# Side-chain replacements in a nanobody against a DUF1905 protein

A loop tryptophan stands out in the site studied here on a bacterial DUF1905 domain-containing protein. In the starting design, it meets the nanobody's framework and all three CDR loops.

Target sequence: MKEPGINYQFSAKVCHHSSSPEMPGWMLVLLPKKLSFEIRKLFKELEEGWGRMKVIAQIGKSEWRTAIWFDTKQGTYLLPIKAEIRKKEQIVKDQVVNIVIMINI

Starting nanobody: QVQLVESGGGLVQAGGSLRLSCAASGYISNIFVMGWFRQAPGKEREGVAAMMLVLDRPLYADSVKGRFTISRDKGKNTVYLQMDSLKPEDTATYYCAAEQEGPDSDWTTQWGQGTQVTVSS

Folding the sequences together gives this model.
Amino acid sequence: MKEPGINYQFSAKVCHHSSSPEMPGWMLVLLPKKLSFEIRKLFKELEEGWGRMKVIAQIGKSEWRTAIWFDTKQGTYLLPIKAEIRKKEQIVKDQVVNIVIMINI
Amino acid sequence: QVQLVESGGGLVQAGGSLRLSCAASGYISNIFVMGWFRQAPGKEREGVAAMMLVLDRPLYADSVKGRFTISRDKGKNTVYLQMDSLKPEDTATYYCAAEQEGPDSDWTTQWGQGTQVTVSS
Repeated sequence: MKEPGINYQFSAKVCHHSSSPEMPGWMLVLLPKKLSFEIRKLFKELEEGWGRMKVIAQIGKSEWRTAIWFDTKQGTYLLPIKAEIRKKEQIVKDQVVNIVIMINI
Repeated sequence: QVQLVESGGGLVQAGGSLRLSCAASGYISNIFVMGWFRQAPGKEREGVAAMMLVLDRPLYADSVKGRFTISRDKGKNTVYLQMDSLKPEDTATYYCAAEQEGPDSDWTTQWGQGTQVTVSS
């Protein structure tokens, strides 16, 4: 039996970002600022040098291995939501979704 | 799938500057983050700086903040690392890395062959 990680639950709006019209964009959410600070305070040593932290994410019935990246300018972690998960969970731009992040696994 | 080619390394005196380039070719449309790691002899590879391509947002390790600047050329799939105020402890092999979404939605890291940076006192 695996030792359980620490779970965080939050709601966030799904946003679409693209750096240019020629490249595919990304659908992502921002972790709340207060939660991002708490996570970083507790788990900064798990970050790789760019602020990447491996997590397991869950939305609805879907659970997947991914990462969050700390954006030092915003003071928030970013979580990209893969197309496969968006299709399975019928997630669209501007939808508010409930997310669980499992850390230290 | 993606090929990463670093250039711009060399020998420089402490306090000097170098600019590294990393050009990506091949399948590039699924890259989320592109940036640099480094490894000195006998040490583990560590992250240095990266660009979150979708947000055009730089990320830095604490040890290089204020001295190194990452930038990109949106038209050429190239990131640059401007390294100023170099110190002997910056001596390392610098590796370009790209984080891609893999075929089964797993993240993969692709690595360049590395370029040597040596900072003499």

All structures and outcomes are computational predictions of the interface, not measurements. Numbering is sequential along each chain rather than by antibody convention. Each round makes replacements in the template, the best nanobody so far, and is compared with it.

## Phe32Asn + Leu59Val + Ser105Gly

In CDR1, Phe32 rests on target Trp26, Trp69 and Pro80. Leu59 in CDR2 touches the loop tryptophan, target Trp50, while Ser105 in CDR3 hydrogen-bonds to target Lys82 and Glu84. The combination is predicted to be very harmful, and no reliable pose emerges. Losing aromatic packing is plausibly responsible, but no replacement is isolated.

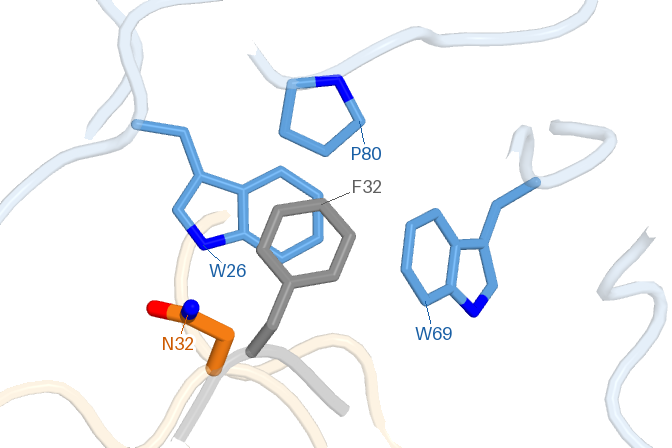
Phe32Asn beside target Trp26, Trp69 and Pro80, with the old side chain gray, the new one orange and target residues blue. In every panel, a dashed line is a polar contact in that particular model; the discussion ignores those that don't recur across predictions.

## Gly35Ser + Met52Arg + Leu59Ala

Gly35 in CDR1 grazes target Trp50, which Leu59 also contacts, and Met52 in CDR2 lies against target Leu78. These replacements are predicted to impair binding severely. The complex cannot be placed confidently, so a charge in nonpolar surroundings is only one possible explanation.

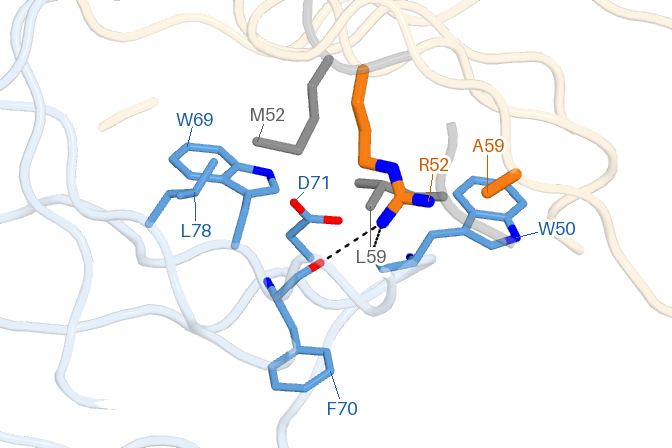
Met52Arg and Leu59Ala with target Trp50, Asp71 and Leu78.

## Glu99Asp

Glu99 in CDR3 contacts target Trp50 and forms a salt bridge with target Arg52. Shortening it is predicted to improve binding, and Asp99 enters the template. It keeps both interactions and adds packing and a hydrogen bond to target Trp69, suggesting a better-placed carboxylate. Elsewhere, binder Thr109 gains a hydrogen bond to target Arg52, and framework Arg72 and Lys74 reach target Ser19.

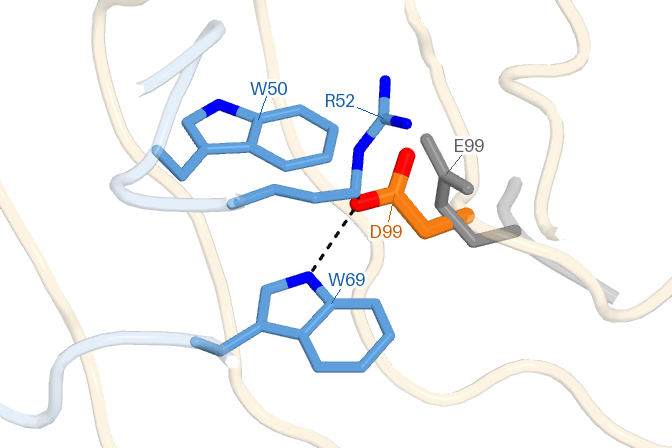
Glu99Asp with target Trp50, Arg52 and Trp69.

## Gly35Thr + Leu55Met + Arg57Asn

Gly35 lies near target Trp50. In CDR2, Leu55 contacts target His17 and Leu78, and Arg57 forms a salt bridge with target Asp71. The set is predicted to be harmful and is discarded. Met55 keeps the same partners, while Asn57 offers a hydrogen bond in place of the salt bridge. Thr35 presses on target Trp50, which loses contact with binder Val33 and Trp36. Lost charge pairing or crowding could be responsible.

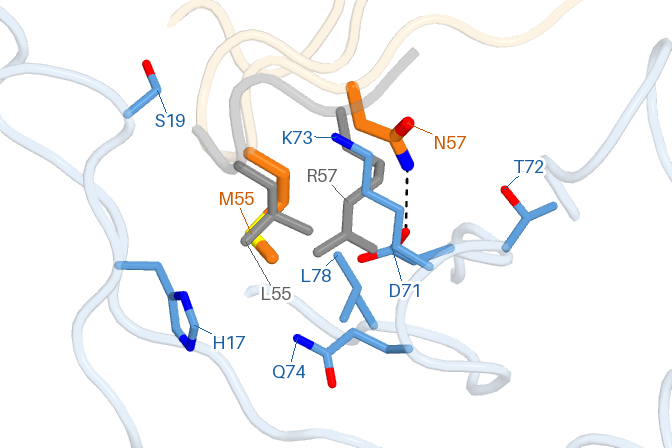
Leu55Met and Arg57Asn with target His17, Asp71, Lys73 and Leu78.

## Gly35Leu

Here Gly35, with its faint contact to target Trp50, changes alone. Leucine is predicted to impair binding greatly. It packs against that tryptophan, but binder Val33 again loses its contact there and binder Trp36 its backbone hydrogen bond. Glycine probably leaves room that the target's ring needs.

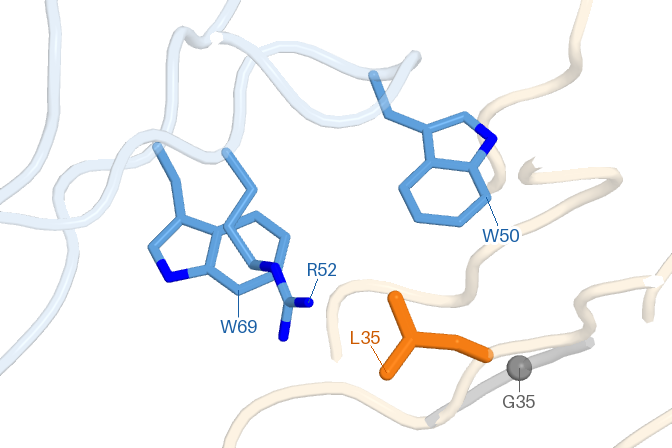
Gly35Leu near target Trp50, Arg52 and Trp69, with the old binder laid onto the new pose.

## Ala97Ser + Asp99Tyr

Both CDR3 residues touch target Trp50, and Asp99 also bonds to target Arg52 and Trp69. The pair is predicted to be harmful, so the template stands. Ser97 scarcely reaches the tryptophan, and Tyr99 lies against target Arg52 and Trp69 without the salt bridge or hydrogen bond. Ring packing may be a poor substitute for those polar interactions, although the serine could also contribute.

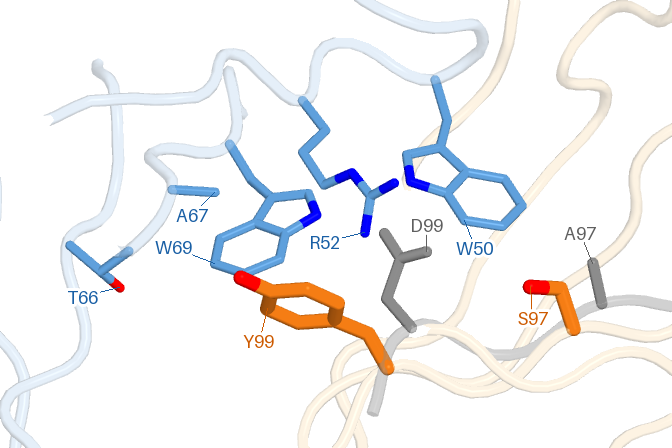
Asp99Tyr and Ala97Ser with target Trp50, Arg52 and Trp69.

## Phe32Ile

Phe32 now spans target Trp26, Leu28, Trp69, Leu78 and Pro80. Isoleucine is predicted to be harmless but brings no clear gain, and phenylalanine stays. Ile32 misses the leucines yet still meets the tryptophans and proline, suggesting that nonpolar bulk suffices without a ring.

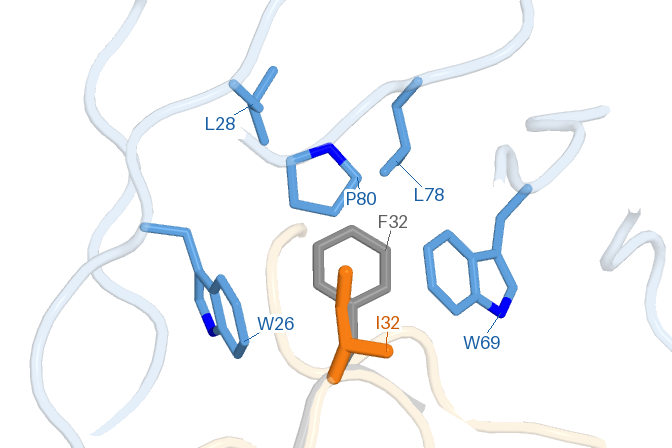
Phe32Ile among target Trp26, Leu28, Trp69, Leu78 and Pro80.

## Glu101Arg

Glu101 in CDR3 lies against target Lys82. Reversing its charge is predicted to be helpful, and Arg101 joins the template. The arginine only brushes target Trp26 and Lys82, so the contacts do not explain the gain.

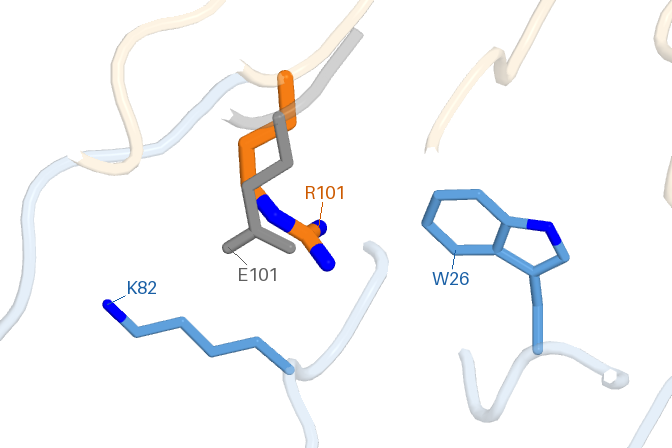
Glu101Arg near target Trp26 and Lys82.

## Pro103Arg + Trp107Ala

Within CDR3, Pro103 has no consistent partner, whereas Trp107 covers target Trp26, Thr66, Ala67 and Trp69 and hydrogen-bonds to the threonine. A severe impairment of binding is predicted. Arg103 only skims target Lys82 and Glu84, and Ala107 hardly reaches target Arg52 and Arg65. Losing the broad indole ring is the likelier cause.

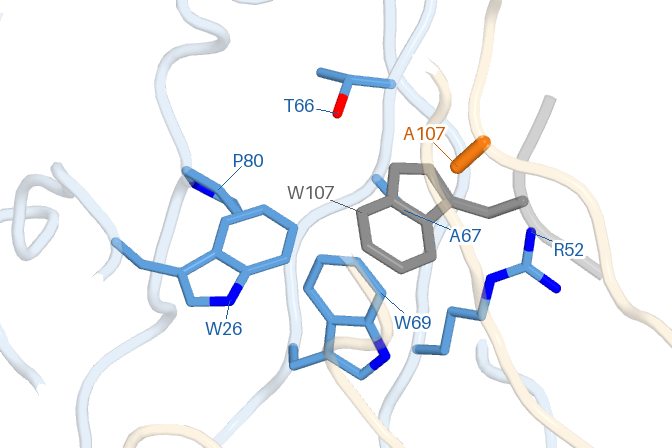
Trp107Ala with target Trp26, Thr66, Ala67 and Trp69.

## Val54Pro + Pro58Thr + Pro103Arg

Val54 in CDR2 contacts target His17 and Trp26, while neither Pro58, in the same loop, nor Pro103 has a lasting contact. Together the replacements are predicted to improve binding, and all are carried forward. Pro54 retains target Trp26, Arg103 finds no steady partner, and Thr58 hydrogen-bonds to target Lys73 through backbone and side chain. These new bonds may explain the gain, but the credit cannot be divided.

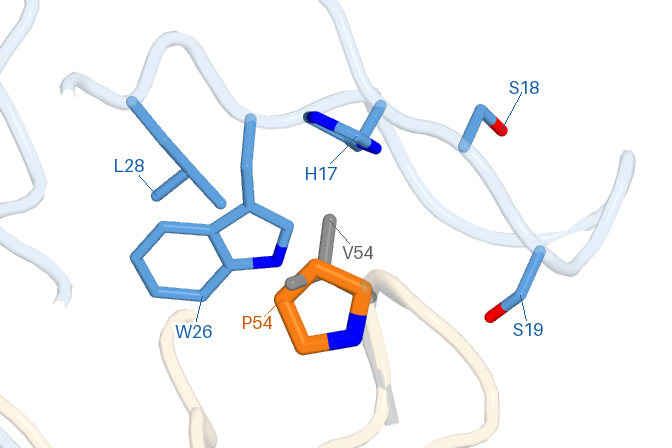
Val54Pro near target His17, Trp26 and Leu28.

## Trp107Ala

Trp107, still resting on target Trp26, Thr66, Ala67 and Trp69, is now replaced alone. Alanine is predicted to be very harmful, leaving no dependable pose. This replacement is thus damaging by itself, probably because a methyl group supplies neither the ring's surface nor its hydrogen bond.

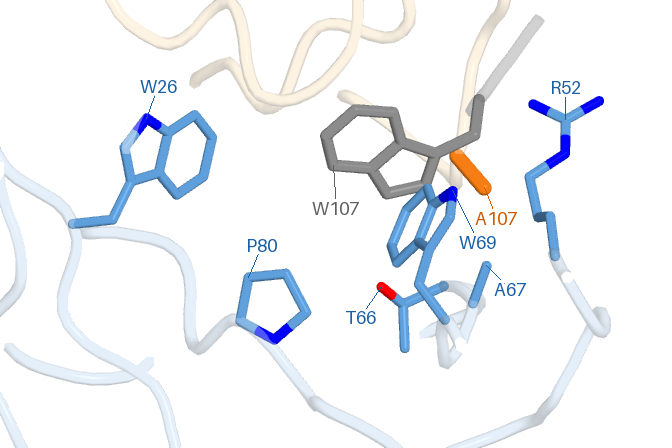
Trp107Ala beside target Trp26, Thr66, Trp69 and Pro80.

## Met52Ile + Asp106Gly

Met52 contacts target Trp69, Asp71 and Leu78, and Asp106 in CDR3 forms a salt bridge with target Arg65. This pair is predicted to be helpful and passes into the template. Ile52 keeps target Asp71 and Leu78, while Gly106 has no regular contact. Binder Trp36 recovers a backbone hydrogen bond to target Trp50, lost when Pro54, Thr58 and Arg103 arrived, and binder Pro54 reaches target His17. Better seating may outweigh the lost salt bridge, though neither replacement is tested separately.

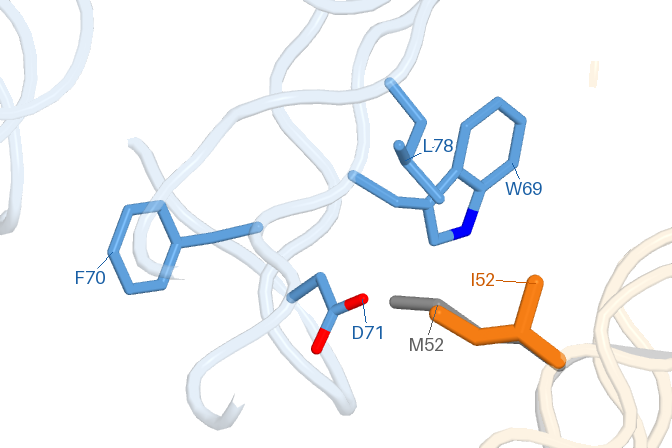
Met52Ile with target Trp69, Asp71 and Leu78.

## Asn30Asp + Arg57Thr + Trp107Ala

Asn30 in CDR1 grazes target Trp26. Arg57 pairs with target Asp71 and hydrogen-bonds to target Gln74, and Trp107 covers the patch around target Trp69. The predicted effect is very harmful. Asp30 and Ala107 make no stable contact, Thr57 holds target Asp71 without a salt bridge, and the framework's backbone bonds to target Trp50 disappear. Removing Trp107 could alone account for the decline.

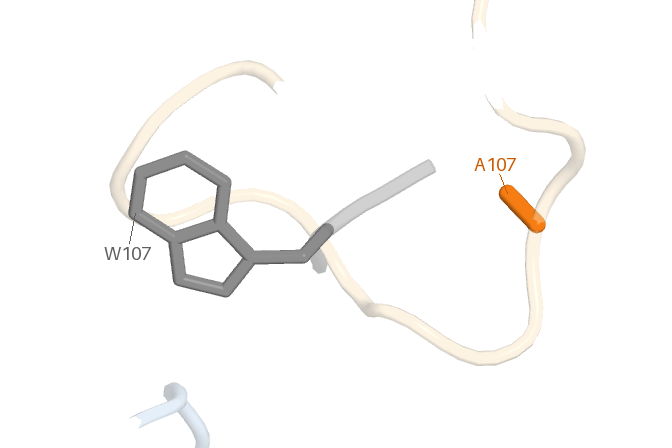
Trp107Ala, with the old binder laid onto the new pose and no target residue close enough to draw.

## Phe32Tyr

Phe32 sits among target Trp26, Leu28, Trp69, Leu78 and Pro80. Adding a hydroxyl is predicted to impair binding drastically, and no trustworthy pose results. Since isoleucine is tolerated in an earlier template, the pocket probably rejects the added polarity or length.

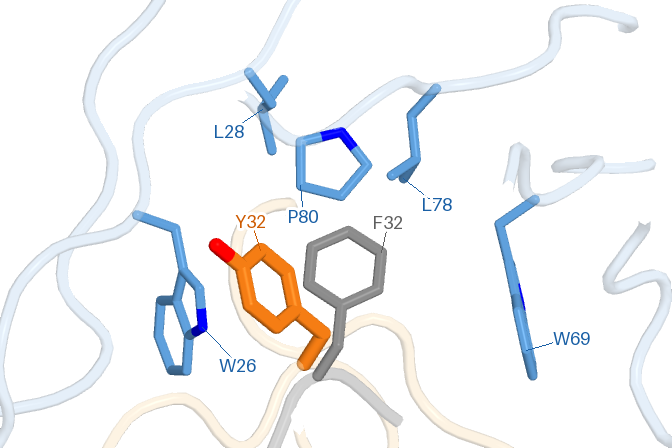
Phe32Tyr among target Trp26, Leu28, Trp69, Leu78 and Pro80.

## Val33Ala + Arg57Thr

Val33 in CDR1 touches target Trp50 and Trp69, while Arg57 engages target Asp71, Lys73 and Gln74. Replacing both is predicted to be harmful. Ala33 reaches only target Trp50, and Thr57 keeps a hydrogen bond to target Asp71 but loses the salt bridge and the other partners. Either loss could matter.

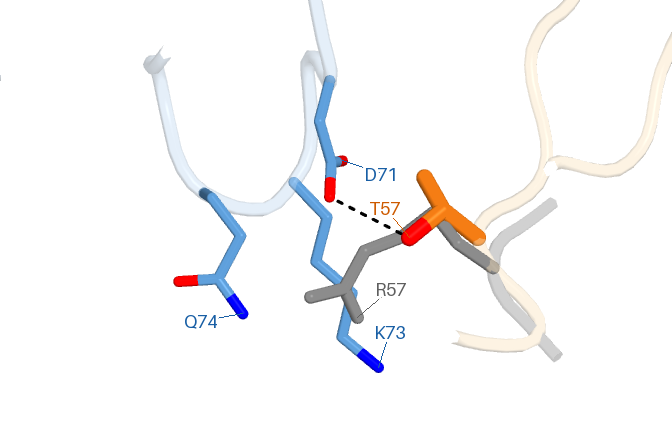
Arg57Thr near target Asp71, Lys73 and Gln74.

## Val33Ala

Val33, bridging target Trp50 and Trp69, is now shortened alone. This is predicted to impair binding. Ala33 misses target Trp69, and binder Thr58 loses its bonds to target Lys73. Valine's branches probably fill space between the rings and help seat the neighboring loop.

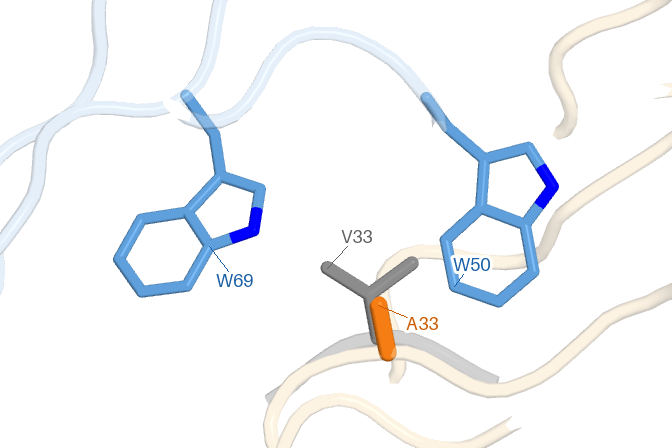
Val33Ala with target Trp50 and Trp69.

## Arg57Thr + Trp107Ala

Arg57 again starts paired with target Asp71, and Trp107 spread over target Trp26, Thr66, Ala67 and Trp69. The combination is predicted to be very harmful and is not retained. Thr57 loses the salt bridge, Ala107 touches only target Arg52 and Trp69, and the framework's backbone bonds to target Trp50 vanish. The missing indole probably dominates, leaving the cost of Arg57Thr uncertain.

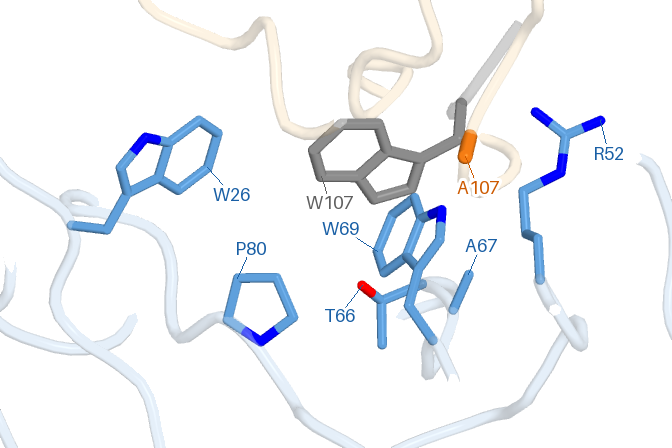
Trp107Ala with target Trp26, Arg52, Thr66 and Trp69.

## The resulting design

The best design carries Met52Ile + Val54Pro + Pro58Thr + Glu99Asp + Glu101Arg + Pro103Arg + Asp106Gly. It is predicted to bind far better than the starting nanobody, with a confidently modelled interface.

Final nanobody: QVQLVESGGGLVQAGGSLRLSCAASGYISNIFVMGWFRQAPGKEREGVAAMILPLDRTLYADSVKGRFTISRDKGKNTVYLQMDSLKPEDTATYYCAADQRGRDSGWTTQWGQGTQVTVSS

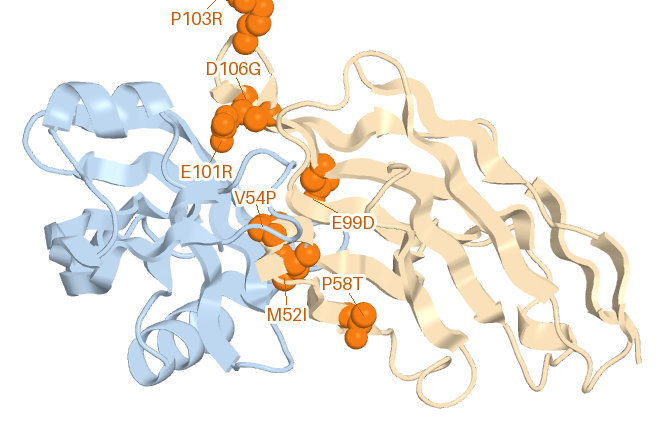
The whole final complex, with the target pale blue, the binder pale orange and side chains that differ from the start as orange spheres.

## What the target wants

The predictions favor nonpolar packing around target Trp26, Trp50 and Trp69. On the binder, this means tryptophan at 107, phenylalanine or isoleucine at 32, and valine at 33. Glycine at 35 appears to leave room for target Trp50, which lies against binder Phe37, Ala50 and Ala97 and bonds to the framework backbone.

Among polar positions, the predictions favor binder Asp99 facing target Arg52 and Trp69, and arginine over glutamate at 101. Binder Arg57 opposite target Asp71, Thr58 beside target Lys73 and Ile52 against target Leu78 are supported only by combined replacements. The clearest binder changes to avoid, each predicted to be harmful alone, are alanine at 107 or 33, tyrosine at 32 and leucine at 35.